The target is a putative peptidyl-tRNA hydrolase: MANVFDNSSYRDMLKMVFVIRDDLKMTKGEIVSQCCHGAISAYEKSKKYSPDYLKRWLKNGQVKETVKVDNENEMMDIRENATAIGVNYYIVQNDKRQKCNTVLVIGPAPNYMFESLTRSLKPL

The starting binder was a 124-residue nanobody: AVQLQASGGGFVQPGGSLRLSCAASGFKFSFGGMGWFRQAPGKEREFVSYIRSSSSSTYYADSVKGRFTISRDNSKNTVYLQMNSLRAEDTATYYCAKALVFDPRSYILAYVYWGQGTQVTVSS

Computed backbone of the complex, before any changes:
């Protein structure tokens, strides 16, 4: 039914991806809170820098995926790759005394752009 | 036109050293990075090393760690591979590549330009 009611292939469908620091051992409540903050911030950034992607993502179900990394260097490698191809991202920091990068939010962007960014990551 | 010119191959005895160079033209070094892959006869092309343009982060295949060193000279738009303690199994055609995206978990490149290869032969 996707082919009948959808103007784009799977590759061109949009998603937002949350890359979560699994090594920080955040509680379920902390992860939810950090991802909510990240989603709002990524939305605002996309409204300014990628409004067409944002509009399409909002129209087509606001698909979100959660994946994990085991350390900050893995997260920063993904950020560098996102920068190189021009995909919007936002880094969430917790509000603790010693701040850590907790979640990297990428997109919303077409599925094909994530093939080289997050494909090798395990789901949360 | 993007051009990558690899040089520095040759014949060397086991335990010897060679330095490969890859000069780049037709693009800026600002994003992504450059790397080296090799292919022995009858084998698939395999990852050797990669260096990011912005952070200068370096990555190596396990088979070459401690023996090979990748470096770059941005003033010459050139990337180098210093190969020490060479072994017979290092015999291959070595290719340089420019890529916007490198995934260190899978050694997959994206948005890639390949140079011509240079032959390295390690034989007693």
């Amino acid at each position: 039914m996707a082919n009948v009611f959808d103007n784009s292939s799977y590759r061109d469908m949009l998603k937002m991806v949350f890359v979560i620091r699994d090594d920080l051992k955040m509680t379920k409540g902390e992860i939810v809170s950090q991802c909510c903050h990240g989603a709002i911030s990524a939305y605002e950034k996309s409204k300014k820098y990628s409004p067409d992607y944002l509009k399409r993502w909002l129209k087509n179900g606001q698909v979100k995926e959660t994946v994990k990394v085991d350390n900050e260097n893995e997260m920063m490698d993904i950020r560098e790759n996102a920068t190189a191809i021009g995909v919007n991202y936002y880094i969430v920091q917790n509000d603790k005394r010693q701040k850590c990068n907790t979640v990297l939010v990428i997109g919303p962007a077409p599925n094909y752009m994530f093939e080289s960014l997050t494909r090798s990551l395990k789901p949360l | 036109a993007v051009q990558l010119q690899a040089s520095g191959g040759g014949f060397v005895q086991p335990g010897g050293s060679l330095r490969l160079s890859c000069a780049a033209s037709g693009f800026k070094f600002s994003f992504g990075g450059m790397g080296w892959f090799r292919q022995a006869p009858g084998k698939e092309r395999e990852f050797v090393s990669y260096i990011r343009s912005s952070s200068s982060s370096t990555y190596y295949a396990d088979s070459v760690k401690g023996r090979f060193t990748i470096s770059r000279d941005n003033s010459k738009n050139t990337v180098y591979l210093q190969m020490n303690s060479l072994r017979a199994e290092d015999t291959a055609t070595y290719y340089c590549a420019k890529a916007l995206v490198f995934d260190p978990r899978s050694y997959i490149l994206a948005y890639v330009y390949w140079g011509q290869g240079t032959q390295v032969t390690v034989s007693s």

The site centered on a target helix running from acidic Glu74, Asp77 and Glu80 past Asn81 to hydrophobic Ala84 and Ile85, with Ser116 and loop residues Ser120 and Leu121 alongside. All three of the nanobody's binding loops, CDR1 to CDR3, touched it. Numbering is sequential along each chain, rather than by an antibody scheme. All structures and binding effects here were computed, not measured in a laboratory.

## Trial 1: A110Y

With A110Y in CDR3, predicted affinity improved greatly. Alanine had only grazed the target's Ser116, whereas tyrosine lay against Glu115 and Ser116 and hydrogen-bonded to the Glu115 backbone. Its large, polar-tipped ring probably reached surface that alanine could not. This variant became the working design.

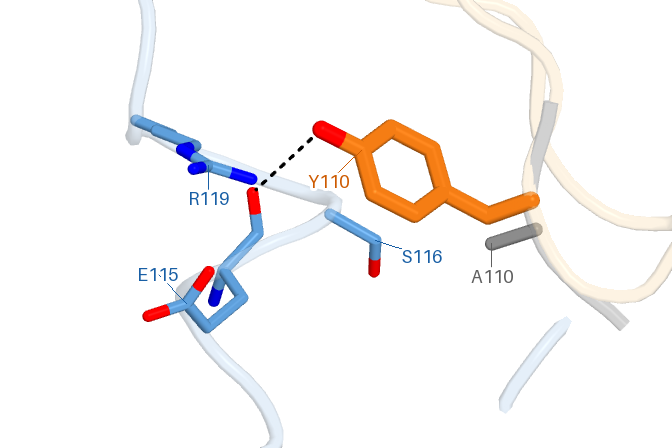
A110Y near target Glu115, Ser116 and Arg119, with the old side chain gray, the new one orange and target residues blue. Throughout, dashed lines are the polar contacts of just the one model drawn; some don't hold up in repeat predictions, and the text doesn't count them.

## Trial 2: S55H and Y59H

For the binder carrying S55H and Y59H in CDR2, modelled association was strongly disfavored relative to the working design. His55 lost serine's hydrogen bond to the target's Glu80, while His59 kept tyrosine's bond to Asp77 but not its packing. The binder's Tyr110 also let go of Glu115, so the cost may have spread beyond CDR2.

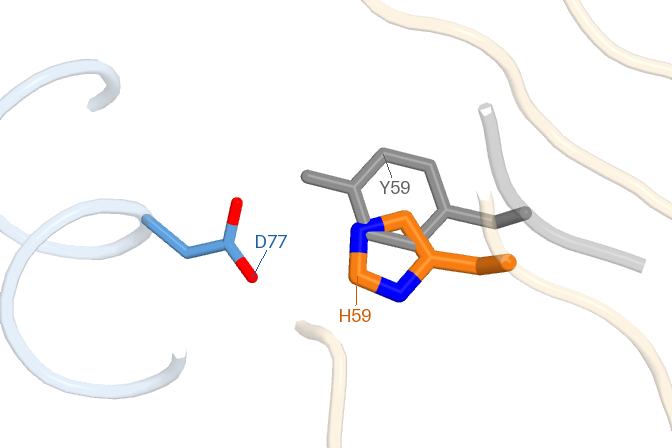
Y59H beside target Asp77.

## Trial 3: R105D

The CDR3 swap R105D was predicted to make binding far weaker. In the working design, Arg105 formed a salt bridge with the target's Glu74, hydrogen-bonded to the Ser120 backbone and rested against Ser120 and Leu121. The variant could not be placed reliably, plausibly because aspartate is short and would repel Glu74.

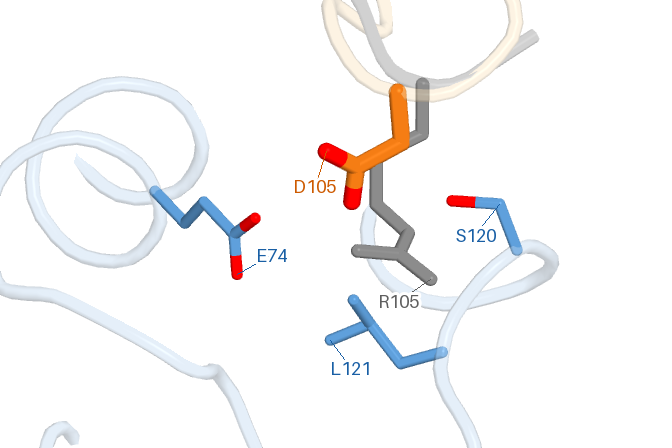
R105D overlaid on the earlier design's pose, with target Glu74, Ser120 and Leu121.

## Trial 4: P104E

After P104E, computed binding deteriorated sharply. This CDR3 proline had sat against the target's Asp77, and no dependable pose emerged without it. Glutamate may have loosened the loop while bringing like charges together.

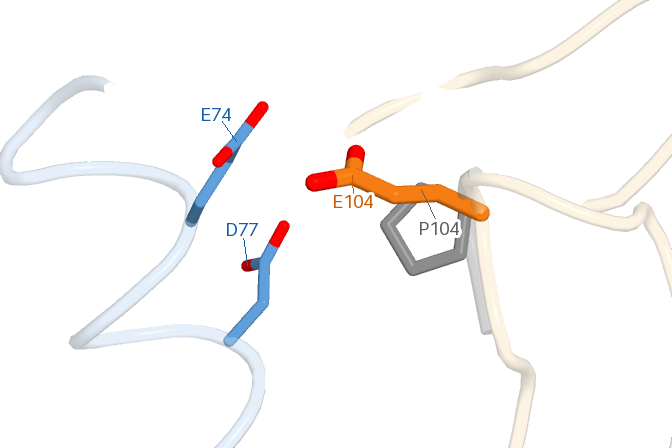
P104E beside target Glu74 and Asp77.

## Trial 5: F31L and Y59R

With F31L in CDR1 and Y59R in CDR2, predicted affinity declined. Leu31 only brushed the target's Ala84, where phenylalanine had packed. Arg59 traded tyrosine's contacts for a salt bridge to Asp77 and a hydrogen bond to the Asn73 backbone. Lost packing may have outweighed the new polar contacts, though neither swap was tested alone.

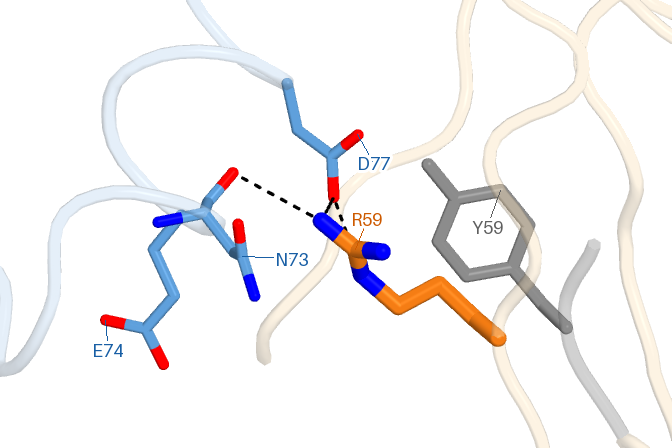
Y59R with target Asn73, Glu74 and Asp77.

## Trial 6: Y110L

Modelled association was heavily disfavored for the binder carrying Y110L, and its placement was uncertain. Leucine lacks the flat ring and hydroxyl that tyrosine presented to the target's Glu115 and Ser116, suggesting that hydrophobic bulk alone was not enough.

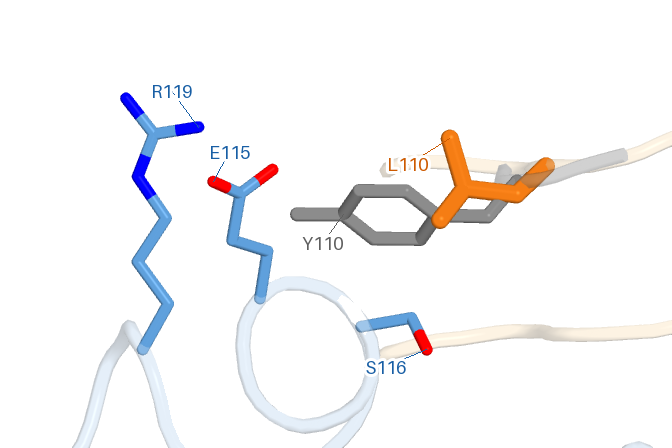
Y110L with target Glu115, Ser116 and Arg119.

## Trial 7: S55K and R105Y

The variant with S55K and R105Y was expected to bind far less tightly than the working design. It replaced the serine bonded to the target's Glu80 and the arginine paired with Glu74. Tyrosine cannot form that salt bridge, but without a trustworthy pose, each swap's part remained unclear.

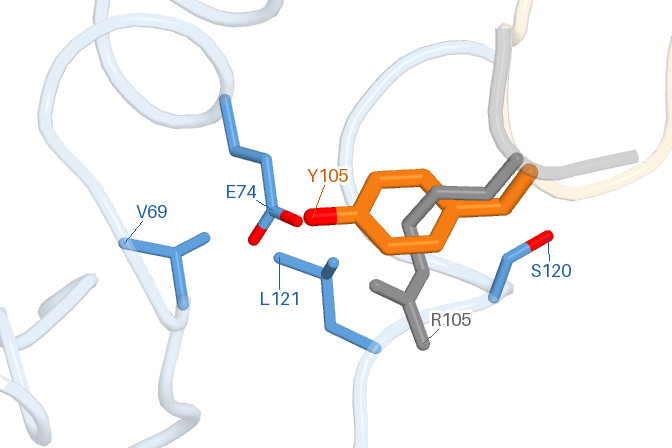
R105Y with target Val69, Glu74, Ser120 and Leu121.

## Trial 8: V101P and D103Q

With V101P and D103Q in CDR3, computed binding fell steeply. Val101 had nestled against the target's Asn81 and Ser116, and Asp103 had hydrogen-bonded to Ser120. Proline might have bent the loop, or the longer glutamine might have missed that bond; the model was too uncertain to say.

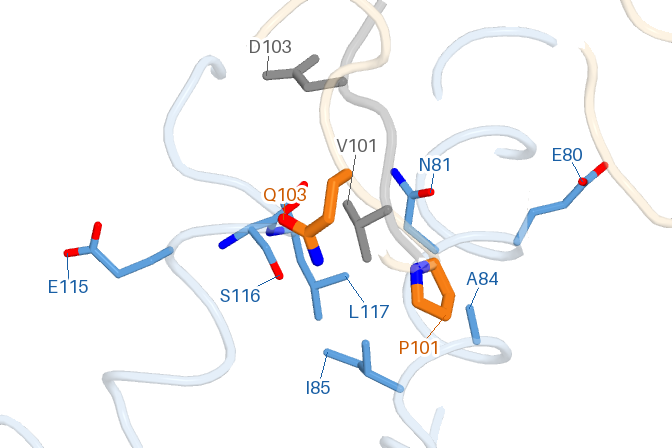
V101P and D103Q overlaid on the earlier design's pose, with target residues including Asn81, Ile85 and Ser116.

## Trial 9: L109F and Y110A

Predicted affinity dropped greatly for the CDR3 pair L109F and Y110A, with no reliable pose. Leu109 had made no consistent target contact, whereas Tyr110 had engaged Glu115 and Ser116. Given the first trial, returning to alanine probably explained much of the loss.

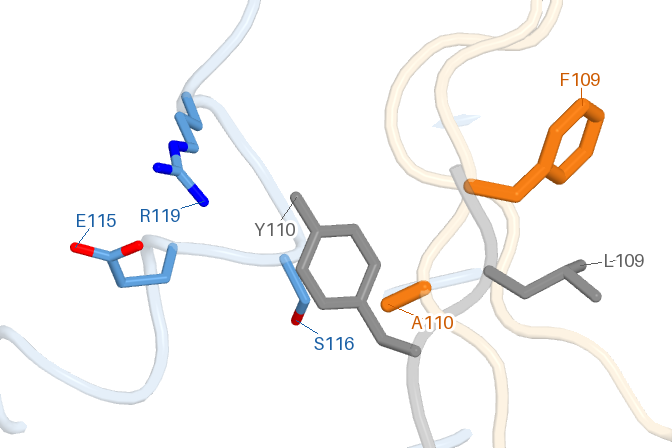
L109F and Y110A overlaid on the earlier design's pose, with target Glu115, Ser116 and Arg119.

## Trial 10: G32K and Y111T

For the binder carrying G32K in CDR1 and Y111T in CDR3, modelled association was much less favorable. Gly32 had skimmed the target's Ala84, and Tyr111 had leaned on Ile85. The new arrangement was unresolved, but lysine could have crowded this hydrophobic patch, and threonine could have left it uncovered.

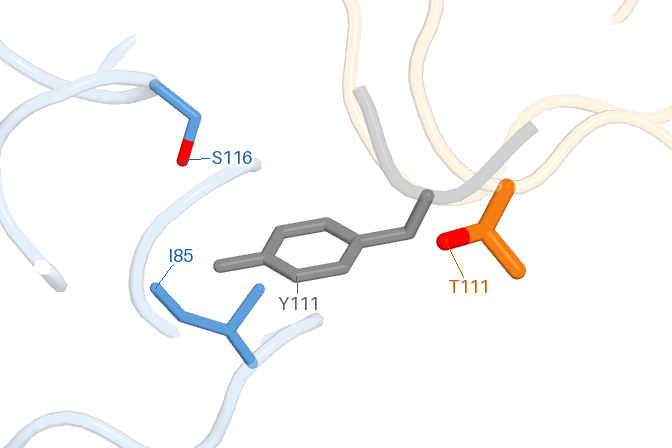
Y111T with target Ile85 and Ser116.

## Trial 11: Y59H

With Y59H alone, the nanobody was predicted to bind less tightly. The smaller ring again kept the hydrogen bond to the target's Asp77 but lost the packing. Nearby, the binder's Arg52 lost its salt bridge to Glu80, although Ser54 gained a hydrogen bond there. The decline was milder than in trial 2, suggesting that S55H had added its own cost.

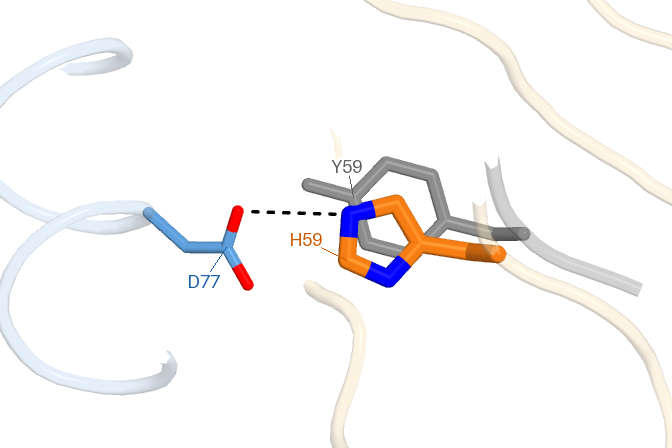
Y59H next to target Asp77.

## Trial 12: R105L

After R105L, computed binding deteriorated severely, leaving no convincing pose. Leucine could in principle pack against the target's Leu121, but cannot reproduce arginine's polar contacts with Glu74 and Ser120. Repulsion was therefore probably not the whole explanation for R105D.

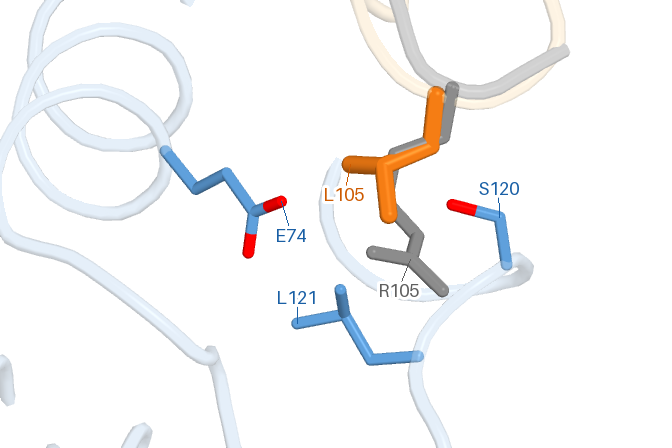
R105L with target Glu74, Ser120 and Leu121.

## Trial 13: R52Y and F102I

With R52Y in CDR2 and F102I in CDR3, predicted affinity plunged. Arg52 had formed salt bridges with the target's Asp77 and Glu80, and both it and the Phe102 backbone had hydrogen-bonded to Asn81. Losing the positive charge was a plausible cause, but the pose was uncertain and neither swap was isolated.

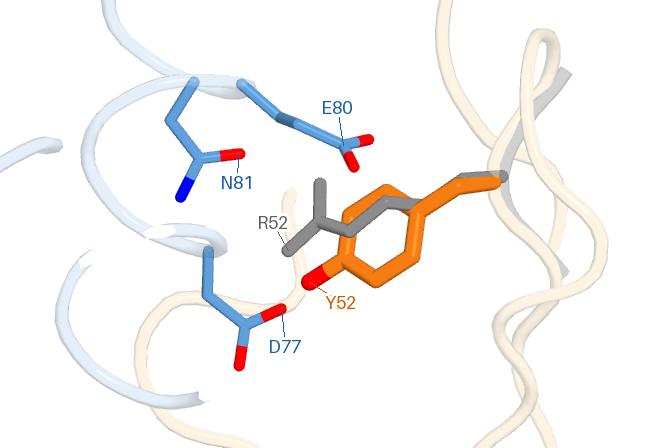
R52Y overlaid on the earlier design's pose, with target Asp77, Glu80 and Asn81.

## Trial 14: F102S

Modelled association was strongly disfavored for the binder carrying F102S, which had no credible placement. The contacts did not explain this, since serine could also make Phe102's backbone bond to the target's Asn81. The ring may instead have supported the shape of CDR3.

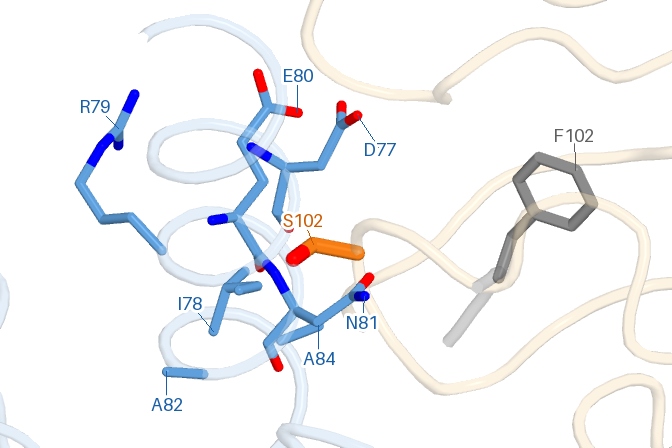
F102S with target residues including Asp77, Ile78 and Asn81.

## Trial 15: Y59E

The Y59E variant was expected to bind far more weakly, and could not be positioned with confidence. Tyrosine had both bonded to and rested on the target's Asp77. Glutamate removed the ring and probably repelled that acid.

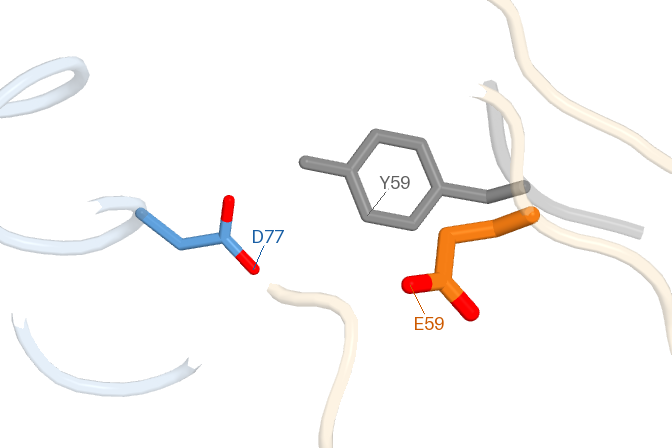
Y59E beside target Asp77.

## Trial 16: F31R and S57R

With F31R in CDR1 and S57R in CDR2, computed binding improved over the working design. Arg31 exchanged packing against the target's Ala84 for a hydrogen bond to its backbone. Ser57 had scarcely reached Glu80, whereas Arg57 formed salt bridges with both Asp77 and Glu80. That charge pairing likely helped, but the gain could be credited only to the pair. Both swaps were kept.

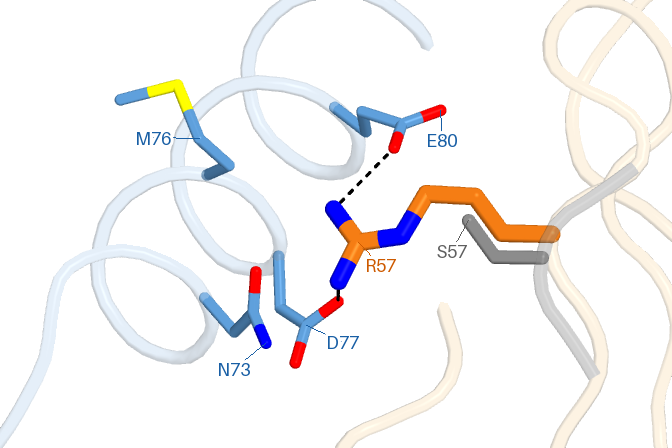
S57R with target Asn73, Met76, Asp77 and Glu80.

## What the predictions favor

The best design combined F31R, S57R and A110Y: AVQLQASGGGFVQPGGSLRLSCAASGFKFSRGGMGWFRQAPGKEREFVSYIRSSSSRTYYADSVKGRFTISRDNSKNTVYLQMNSLRAEDTATYYCAKALVFDPRSYILYYVYWGQGTQVTVSS

It was predicted to bind far better than the start, with moderate confidence in its interface.

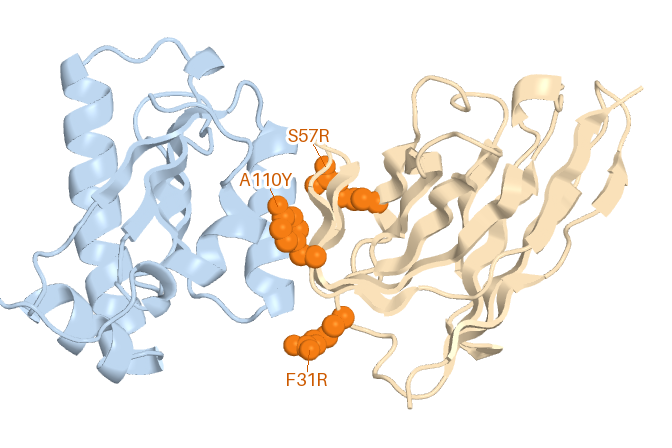
The final complex, with the target pale blue, the binder pale orange and side chains that differ from the start as orange spheres.

The predictions favor long, positive side chains facing the target's acids: binder Arg52 and Arg57 at Asp77 and Glu80, and Arg105 at Glu74. They also favor tyrosines that both pack and hydrogen-bond, with Tyr59 on the target's Asp77 and Tyr110 on Glu115 and Ser116.

Around these, the preferred binder keeps a small, polar Ser55, reaches the target's Ala84 backbone with Arg31, and covers Ile85 with Leu100 and Tyr111. It also preserves CDR3 from Val101 to Pro104, including the Phe102 ring.

The models argue against acids at binder positions 59, 104 and 105, and against shrinking the aromatic residues at 59, 102 and 110. Positive charge alone is no guarantee: the paired swaps that included Lys32, Lys55 or Arg59 all lowered predicted affinity.